The target is a putative ATP-dependent zinc protease domain-containing protein from Pacificimonas.

Target sequence: MARGARTLDTVGWAELVALPDLDIPFVRAKVDTGARTSALHAIRLHHFEKDGREWVRFTVPARKGRSKHRVEAPLAGIKKVRSSNGETQKRFVIRTRFVIGGKRFRAEVTLSNRSQMGYAMLVGRTALKNRFLVDVSHAYMQGDTPPEGSKS

Starting minibinder: DSFISGLSEEERQRMLSEISEMFRALRSIALYLAFKEKKNGGLSPEEEEMYKIAKKMWRALSRLERRLRAQ

A model of the two together, with the target as the first chain:
Amino acid sequence: MARGARTLDTVGWAELVALPDLDIPFVRAKVDTGARTSALHAIRLHHFEKDGREWVRFTVPARKGRSKHRVEAPLAGIKKVRSSNGETQKRFVIRTRFVIGGKRFRAEVTLSNRSQMGYAMLVGRTALKNRFLVDVSHAYMQGDTPPEGSKS
Amino acid sequence: DSFISGLSEEERQRMLSEISEMFRALRSIALYLAFKEKKNGGLSPEEEEMYKIAKKMWRALSRLERRLRAQ
């Protein structure tokens, strides 16, 4: 139990995640406790400099059809990642707001050109730590968190 | 934005509360469609259109929320 922590919300093995600063409302994400850093499926990645700052431009593929959603974000870093076939690859990292249920927070996301069977995103331990418990038996446990009933 | 800057604090908070309820409704629609797609292996053309509309509405509401909070 984390020192001074409040009761953690519970996520399922899959959740809807919004990434408001990337203008992405409902990405289907798998919760992956085996990954340290979250990952977002992205293509057409382009690293560039703007106003003395490093940026990355990329496309988030549509769930269905051809995507035209082109995104620019400040580059937070580059991580070396070992693929399942043993090859080392470099992946761009951004830091952006996540919205899962009623929680809003900033976290790192790696950008990779990989589809995961209908899930464009993985939520890793740095996003989960001190925020969520994982219920592996259910999906989509975090709906919108409405005001707990109307004010009486 | 002259309309938004003319709102009282009470009016602004009421609008933000209404927007929050709209976000809740949009997430409910998206969740329904996610379950439907998982169960049925896909969505009908009508359900795909509903999903597109929900995304467009979310983006519009997100822009409005940002303007209201910038006060």

All structures and outcomes here are computed predictions, plausible but untested by experiment.

## Design 1: S28N/L33M

Both mutations sit on the binder's second helix, where Ser28 has no steady partner and Leu33 grazes target Arg28. The variant is predicted to bind more tightly than the starting design, and becomes the current lead.

Asn28 and Met33 only brush target Asp144 and Arg28, respectively. The benefit may be indirect, since binder Arg24 and Arg27 both gain salt bridges to Asp144.

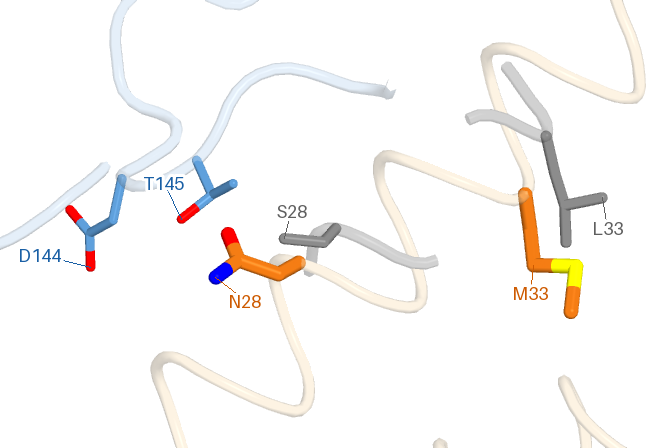
S28N/L33M near target Asp144 and Thr145, with old side chains gray, new ones orange and target residues blue. Throughout, dashed lines are the polar contacts of just the one model drawn; the text counts only contacts that most of the models share.

## Design 2: A30G/F35Y

On helix 2, Ala30 rests against target Phe26, and Phe35 against target Pro147. With A30G/F35Y in place, predicted binding falls below that of the current lead.

Tyr35 meets target Glu148 instead, while Gly30 scarcely reaches the target. Glycine removes a packing methyl group and tends to loosen helices, though either mutation could be responsible.

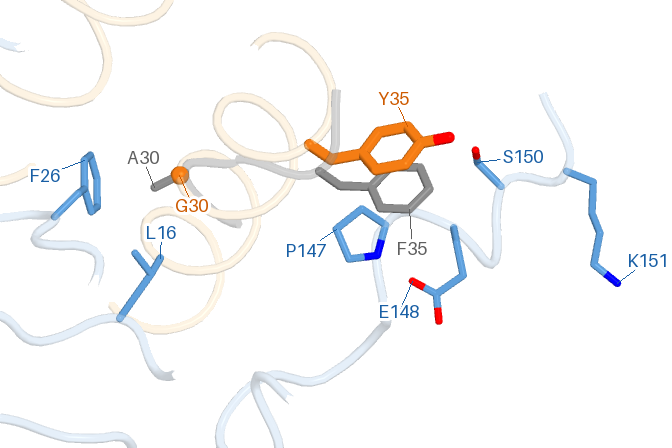
A30G/F35Y with target Leu16, Phe26, Pro147 and Glu148.

## Design 3: K38D/K55E

Lys38 on helix 2 skims target Ser152, and Lys55 on helix 3 lies against target Pro25 and Phe26. For this variant, computed binding is on par with the current lead, which stays.

Asp38 pairs with target Arg28 and hydrogen-bonds to target Tyr119 and Tyr140. Glu55 keeps the old packing and adds a salt bridge to target Arg66. Contacts lost at binder positions 24, 26 and 27 may offset these gains.

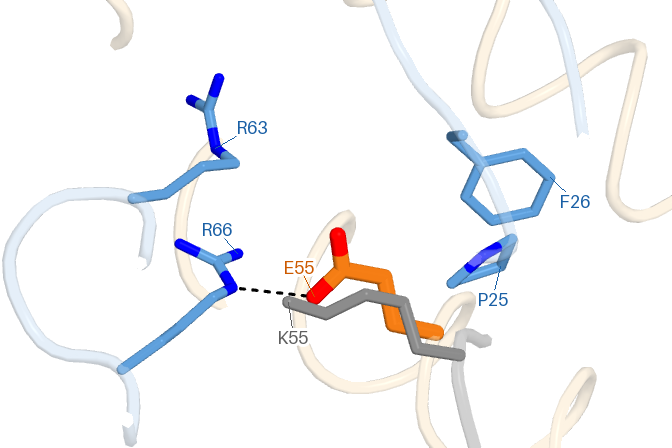
K55E with target Pro25, Phe26, Arg63 and Arg66.

## Design 4: R59N/E65V

On helix 3, Arg59 holds target Asp23 through a salt bridge and a hydrogen bond to its backbone, while Glu65 just reaches target Arg104. The variant is predicted to engage the target far less strongly than the current lead.

No reliable bound arrangement emerges. Asparagine may be too short to reach Asp23, and valine is a poor helix former, but their effects cannot be separated.

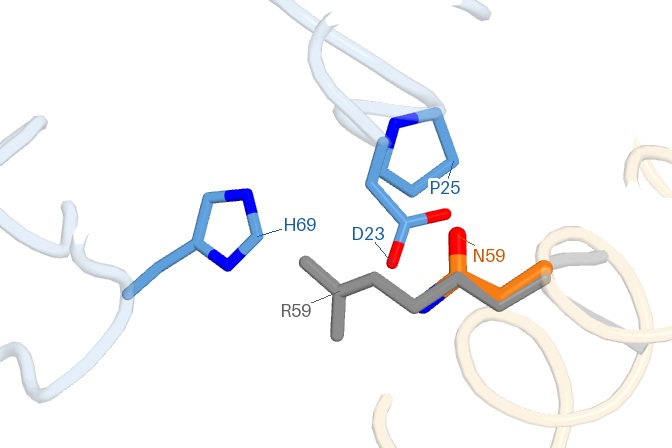
R59N laid onto the earlier design's pose, near target Asp23, Pro25 and His69.

## Design 5: F23L/Y51V

Phe23 on helix 2 brushes target Arg104, and Tyr51 on helix 3 leans on target Phe26 and Arg63. Should F23L/Y51V be adopted, the target is expected to be held far more weakly.

Neither new residue keeps a steady contact, and binder Arg59 loses its salt bridge to target Asp23. Valine probably cannot span the space the tyrosine ring filled, although F23L may contribute too.

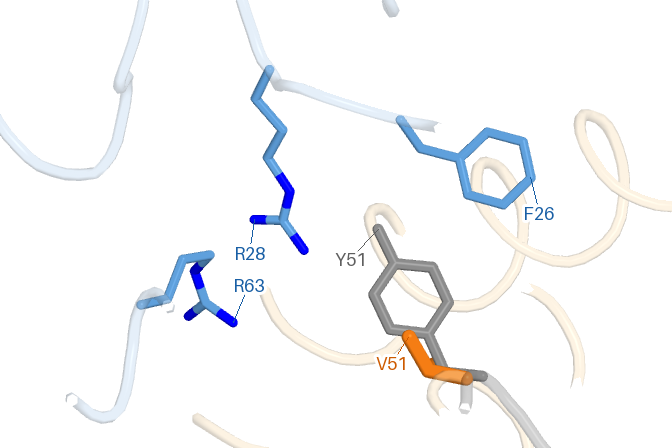
Y51V with target Phe26, Arg28 and Arg63.

## Design 6: R27D/A30G

Binder Arg27 hydrogen-bonds to the backbone of target Gly101 and pairs with target Asp144. One turn along helix 2, Ala30 touches target Phe26. This variant is modelled as binding far less tightly than the current lead.

Its placement on the target is uncertain. Aspartate shortens the reach of position 27 and could repel Asp144, perhaps compounding the cost of a glycine within the helix.

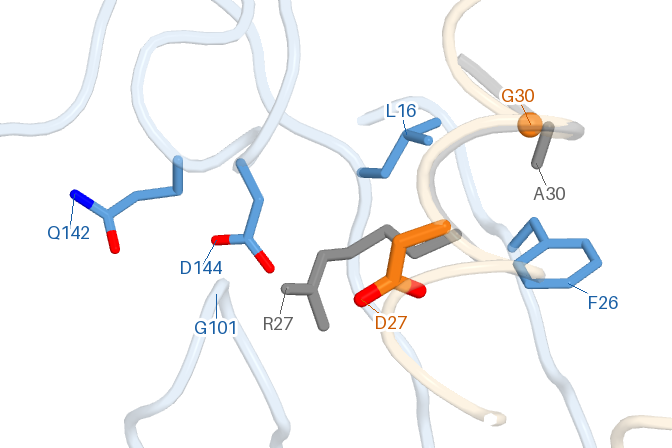
R27D/A30G laid onto the earlier design's pose, near target Phe26, Gly101 and Asp144.

## Design 7: R27N/A54W

Binder Arg27, the partner of target Gly101 and Asp144, now changes alongside Ala54, a helix 3 residue that grazes target Phe26. With R27N/A54W in place, predicted binding falls sharply.

There is no dependable complex to inspect. Asparagine may fall short of arginine's partners, and tryptophan may be too bulky beside Phe26.

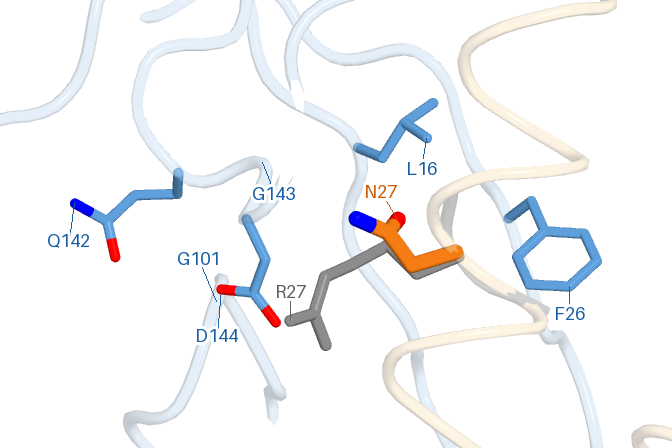
R27N laid onto the earlier design's pose, near target Gly101, Gln142 and Asp144.

## Design 8: F35K/W58P

Binder Phe35 contacts target Pro147, while Trp58 on helix 3 covers target Ala18, Pro20 and the stretch from Asp23 to Phe26. Here, computed binding is far weaker than that of the current lead.

The binder cannot be placed with confidence. Proline likely does double damage, removing a broad nonpolar surface and disrupting the helix backbone, and F35K takes away another aromatic ring.

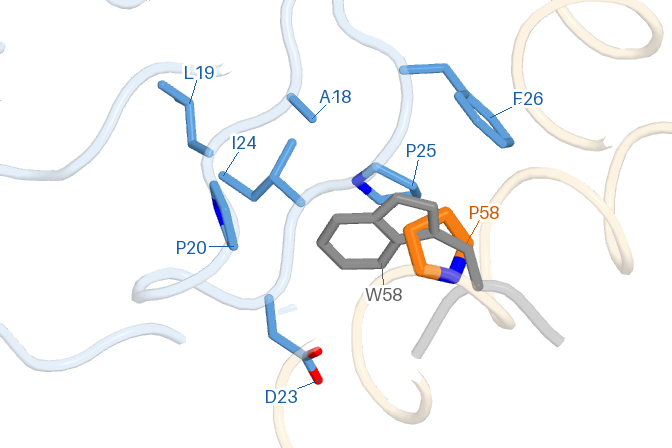
W58P laid onto the earlier design's pose, near target Ala18, Pro20, Pro25 and Phe26.

## Design 9: R24V/E37P

Both helix 2 residues form salt bridges: Arg24 with target Asp144, and Glu37 with target Arg28 and Arg63. The variant is predicted to engage the target much less strongly than the current lead.

No convincing binding mode appears. Neither replacement can form a salt bridge, and proline may also distort the helix.

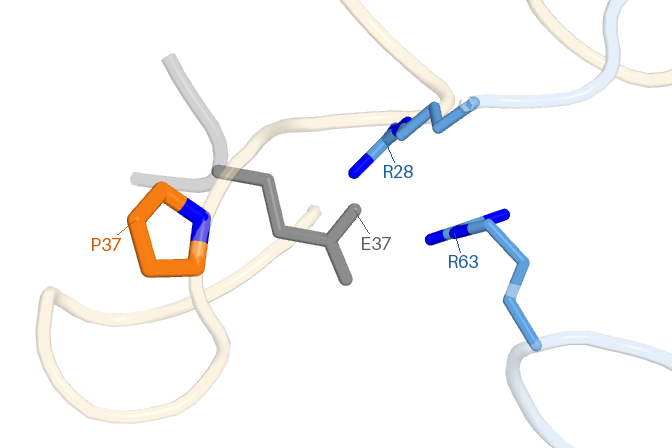
E37P laid onto the earlier design's pose, near target Arg28 and Arg63.

## Design 10: R24Q/E65Q

Glutamine replaces both binder Arg24, which pairs with target Asp144, and binder Glu65, which skims target Arg104. Should R24Q/E65Q be adopted, the predicted hold on the target becomes far weaker.

The bound geometry is unresolved. Because glutamine suits helices, the lost charges seem a likelier cause than a damaged fold, though which matters more is unclear.

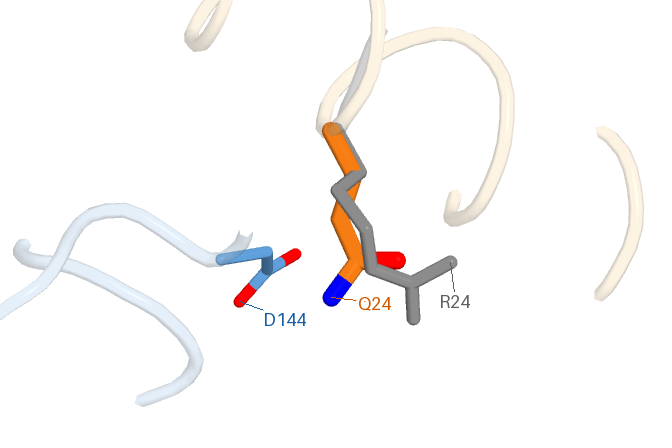
R24Q laid onto the earlier design's pose, near target Asp144.

## Design 11: R27Y/R63H

Binder Arg27 contacts target Gly101 and Asp144, whereas the binder's Arg63, on helix 3, has no steady partner. The variant is predicted to bind more tightly than the current lead, and takes its place.

The binder shifts, and Tyr27 hydrogen-bonds to the backbone of target Leu16 while nestling among target Leu16, Val99, Ile100, Gly101 and Gln142. A ring tipped with a hydroxyl seems well suited to this mix of nonpolar side chains and exposed backbone. His63 makes no lasting contact, so tyrosine is the likelier contributor, though it is not tested alone.

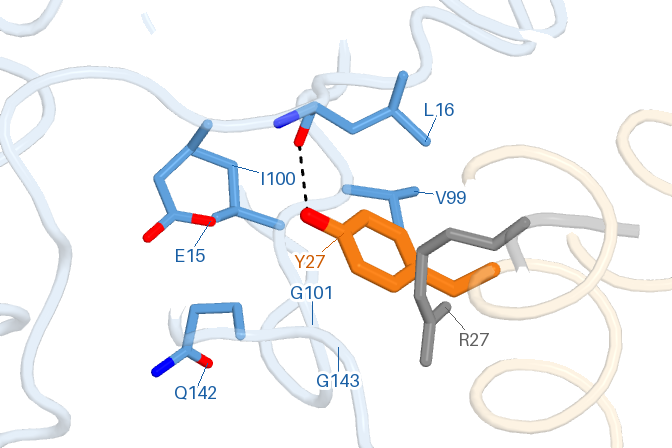
R27Y with target Leu16, Val99, Ile100, Gly101 and Gln142.

## Design 12: L31A/K55E

Leu31 on helix 2 touches target Leu16, Tyr140 and Pro147, and binder Lys55 now lies against target Asp23 and Pro25. With L31A/K55E in place, predicted binding rises, making this the current lead.

The binder shifts again. Ala31 retains only the Leu16 contact, binder Ala34 settles against target Arg28 and Tyr140, and Glu55 meets target Pro25 and Phe26 while pairing with target Arg66. K55E brought no net gain in design 3, so its value may depend on its surroundings, with the smaller Ala31 perhaps letting helix 2 seat differently.

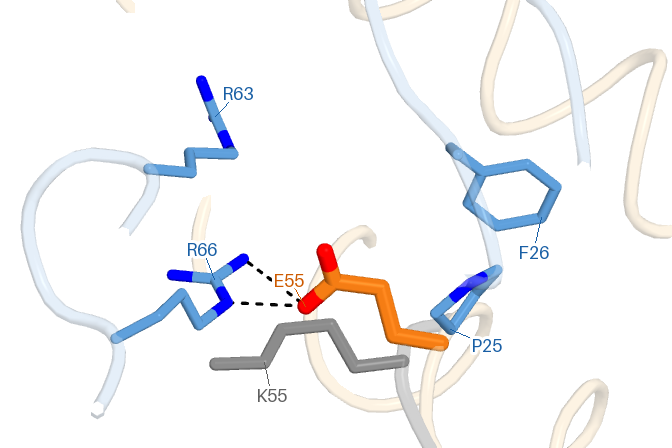
K55E with target Pro25, Phe26 and Arg66, the old binder laid onto the new pose.

## Design 13: N28H/E65D

Binder Asn28 grazes target Gln142 and Gly143, while binder Glu65 now bridges target Arg97 and Arg104. For this pair, modelled binding is weaker than that of the current lead.

His28 remains peripheral, and Asp65 keeps only the Arg104 salt bridge. Aspartate has the same charge but is one carbon shorter, which may prevent it from reaching both arginines.

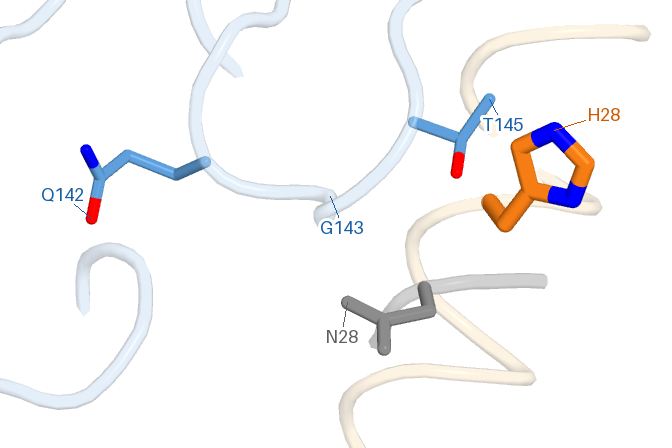
N28H with target Gln142, Gly143 and Thr145.

## Design 14: W58F/S62A

On helix 3, Trp58 covers target Ala18, Pro25, Phe26 and Val99, and Ser62 brushes target Pro20. The variant is predicted to engage the target about as strongly as the current lead, and is not carried forward.

Phe58 trades Val99 for Pro20, which Ala62 also contacts. A smaller aromatic ring apparently serves this nonpolar patch, at least with alanine nearby.

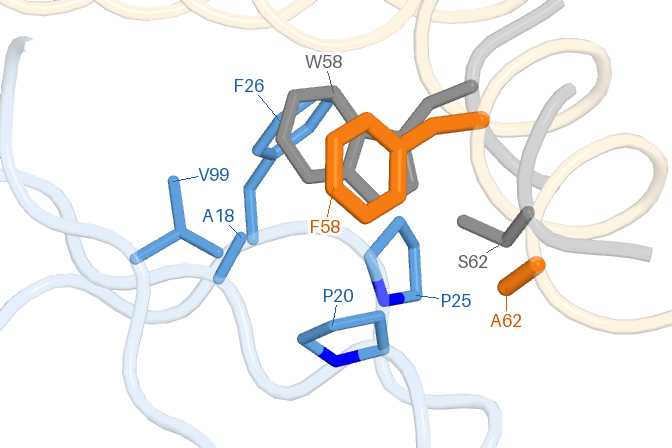
W58F/S62A with target Ala18, Pro20, Pro25, Phe26 and Val99.

## Design 15: A30V/K38R

On helix 2, Ala30 sits against target Phe26, and Lys38 lies along target Trp13 and Tyr140. Should A30V/K38R be adopted, the target is expected to be held more weakly.

Val30 adds contact with target Leu16, and Arg38 exchanges Tyr140 for a salt bridge to target Glu148. However, binder Phe23 and Arg24 lose contacts. The larger side chains may nudge the helix out of position, costing more than they add.

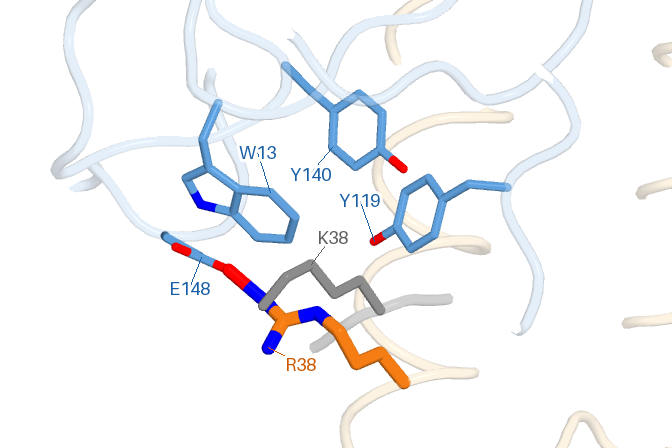
K38R with target Trp13, Tyr119, Tyr140 and Glu148.

## Design 16: A31F/A34S

These alanines sit a turn apart on helix 2, with Ala31 against target Leu16 and Ala34 against target Arg28 and Tyr140. The variant is predicted to bind far less tightly than the current lead.

Phe31 additionally reaches target Tyr140, Gln142 and Gly143, but Ser34 loses alanine's packing, and binder Phe23 and Arg24 shed contacts. The ring may act as a wedge, or polar serine may fit poorly on this close-packed face.

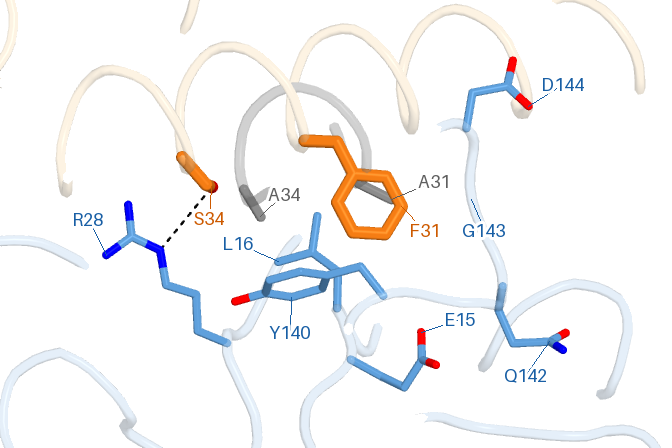
A31F/A34S with target Leu16, Arg28, Tyr140 and Gln142.

## Design 17: G42E/R59Q

Gly42, in a binder loop, has no steady target contact. Binder Arg59 forms a salt bridge with target Asp23, hydrogen-bonds to its backbone and touches target Pro25. With G42E/R59Q in place, predicted binding stays level, and the current lead is kept.

Glu42 finds no partner. Gln59 gives up the salt bridge but preserves the hydrogen bond and the Pro25 contact, suggesting that reach matters more here than charge.

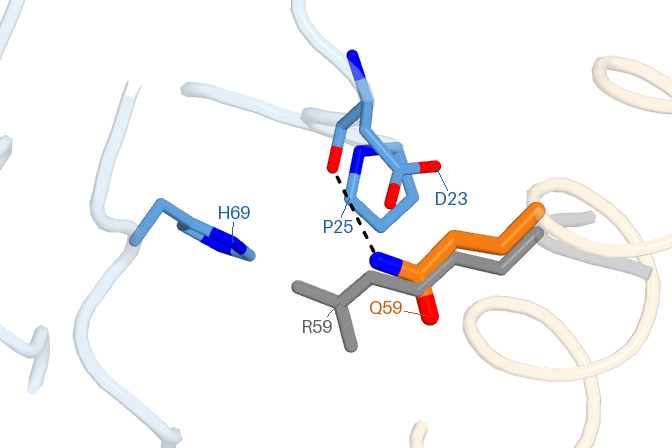
R59Q with target Asp23, Pro25 and His69.

## Design 18: L43A/E65D

The binder's loop residue Leu43 skims target Arg63, while binder Glu65 pairs with target Arg97 and Arg104. For this variant, computed binding is far weaker than that of the current lead.

Ala43 loses touch with the target, and Asp65 again reaches only Arg104. The echo of design 13 suggests a cost to shortening the acid, although the contacts do not clearly explain why this drop is larger.

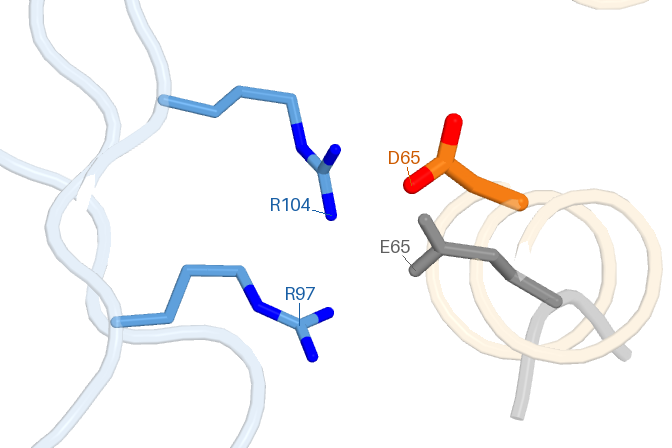
E65D with target Arg97 and Arg104.

## Design 19: L43Y/R69W

Binder Leu43 lightly touches target Arg63, and Arg69 on helix 3 sits near the like-charged target Arg97. The variant is predicted to engage the target far less strongly than the current lead.

Tyr43 hydrogen-bonds to target Arg28 and rests on Arg63, while Trp69 removes the charge conflict and grazes target Arg104. These local changes do not explain the loss. Contacts lost by binder Phe23, Arg24 and Tyr27 may point to a less favorable seating of helix 2.

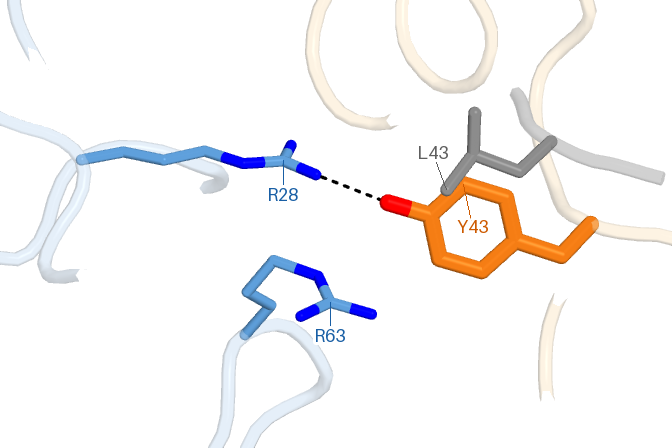
L43Y with target Arg28 and Arg63.

## What this target wants

The best binder overall is design 12, which carries R27Y/S28N/L31A/L33M/K55E/R63H and is predicted to bind far more tightly than the starting design.

Final sequence: DSFISGLSEEERQRMLSEISEMFRALYNIAAYMAFKEKKNGGLSPEEEEMYKIAEKMWRALSHLERRLRAQ

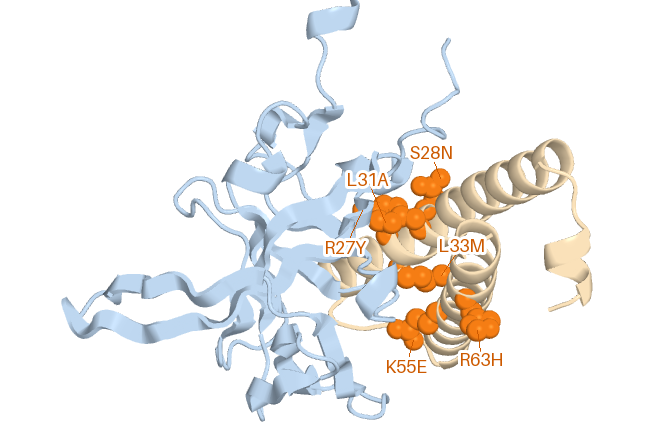
The final complex, with the target pale blue, the binder pale orange and side chains that differ from the start as orange spheres.

Because mutations came in pairs, preferences at single positions remain inferences. On binder helix 2, the predictions favor tyrosine at 27, packing and hydrogen-bonding around target Leu16 and Gly101, and arginine at 24, reaching the backbone of target Gly101 and Gln142. They favor alanines at 30, 31 and 34, where the helix lies close to target Leu16, Phe26 and Tyr140, with binder Phe35 and Lys38 also covering Tyr140.

On helix 3, they favor aromatic rings at 51 and 58 around target Phe26, with either tryptophan or phenylalanine plausible at 58. Position 59 appears to need a long hydrogen-bond donor, such as arginine or glutamine, for the backbone of target Asp23. Binder glutamates complement the target's arginines: positions 37, 48 and 55 face the cluster of Arg28, Arg63 and Arg66, while 65 spans Arg97 and Arg104.

The predictions argue against proline or glycine within the contacting helices, short side chains at 27, 51 or 65, and extra bulk at 30 or 31. They favor keeping the whole interface seated over adding a local contact that disturbs binder positions 23 to 27.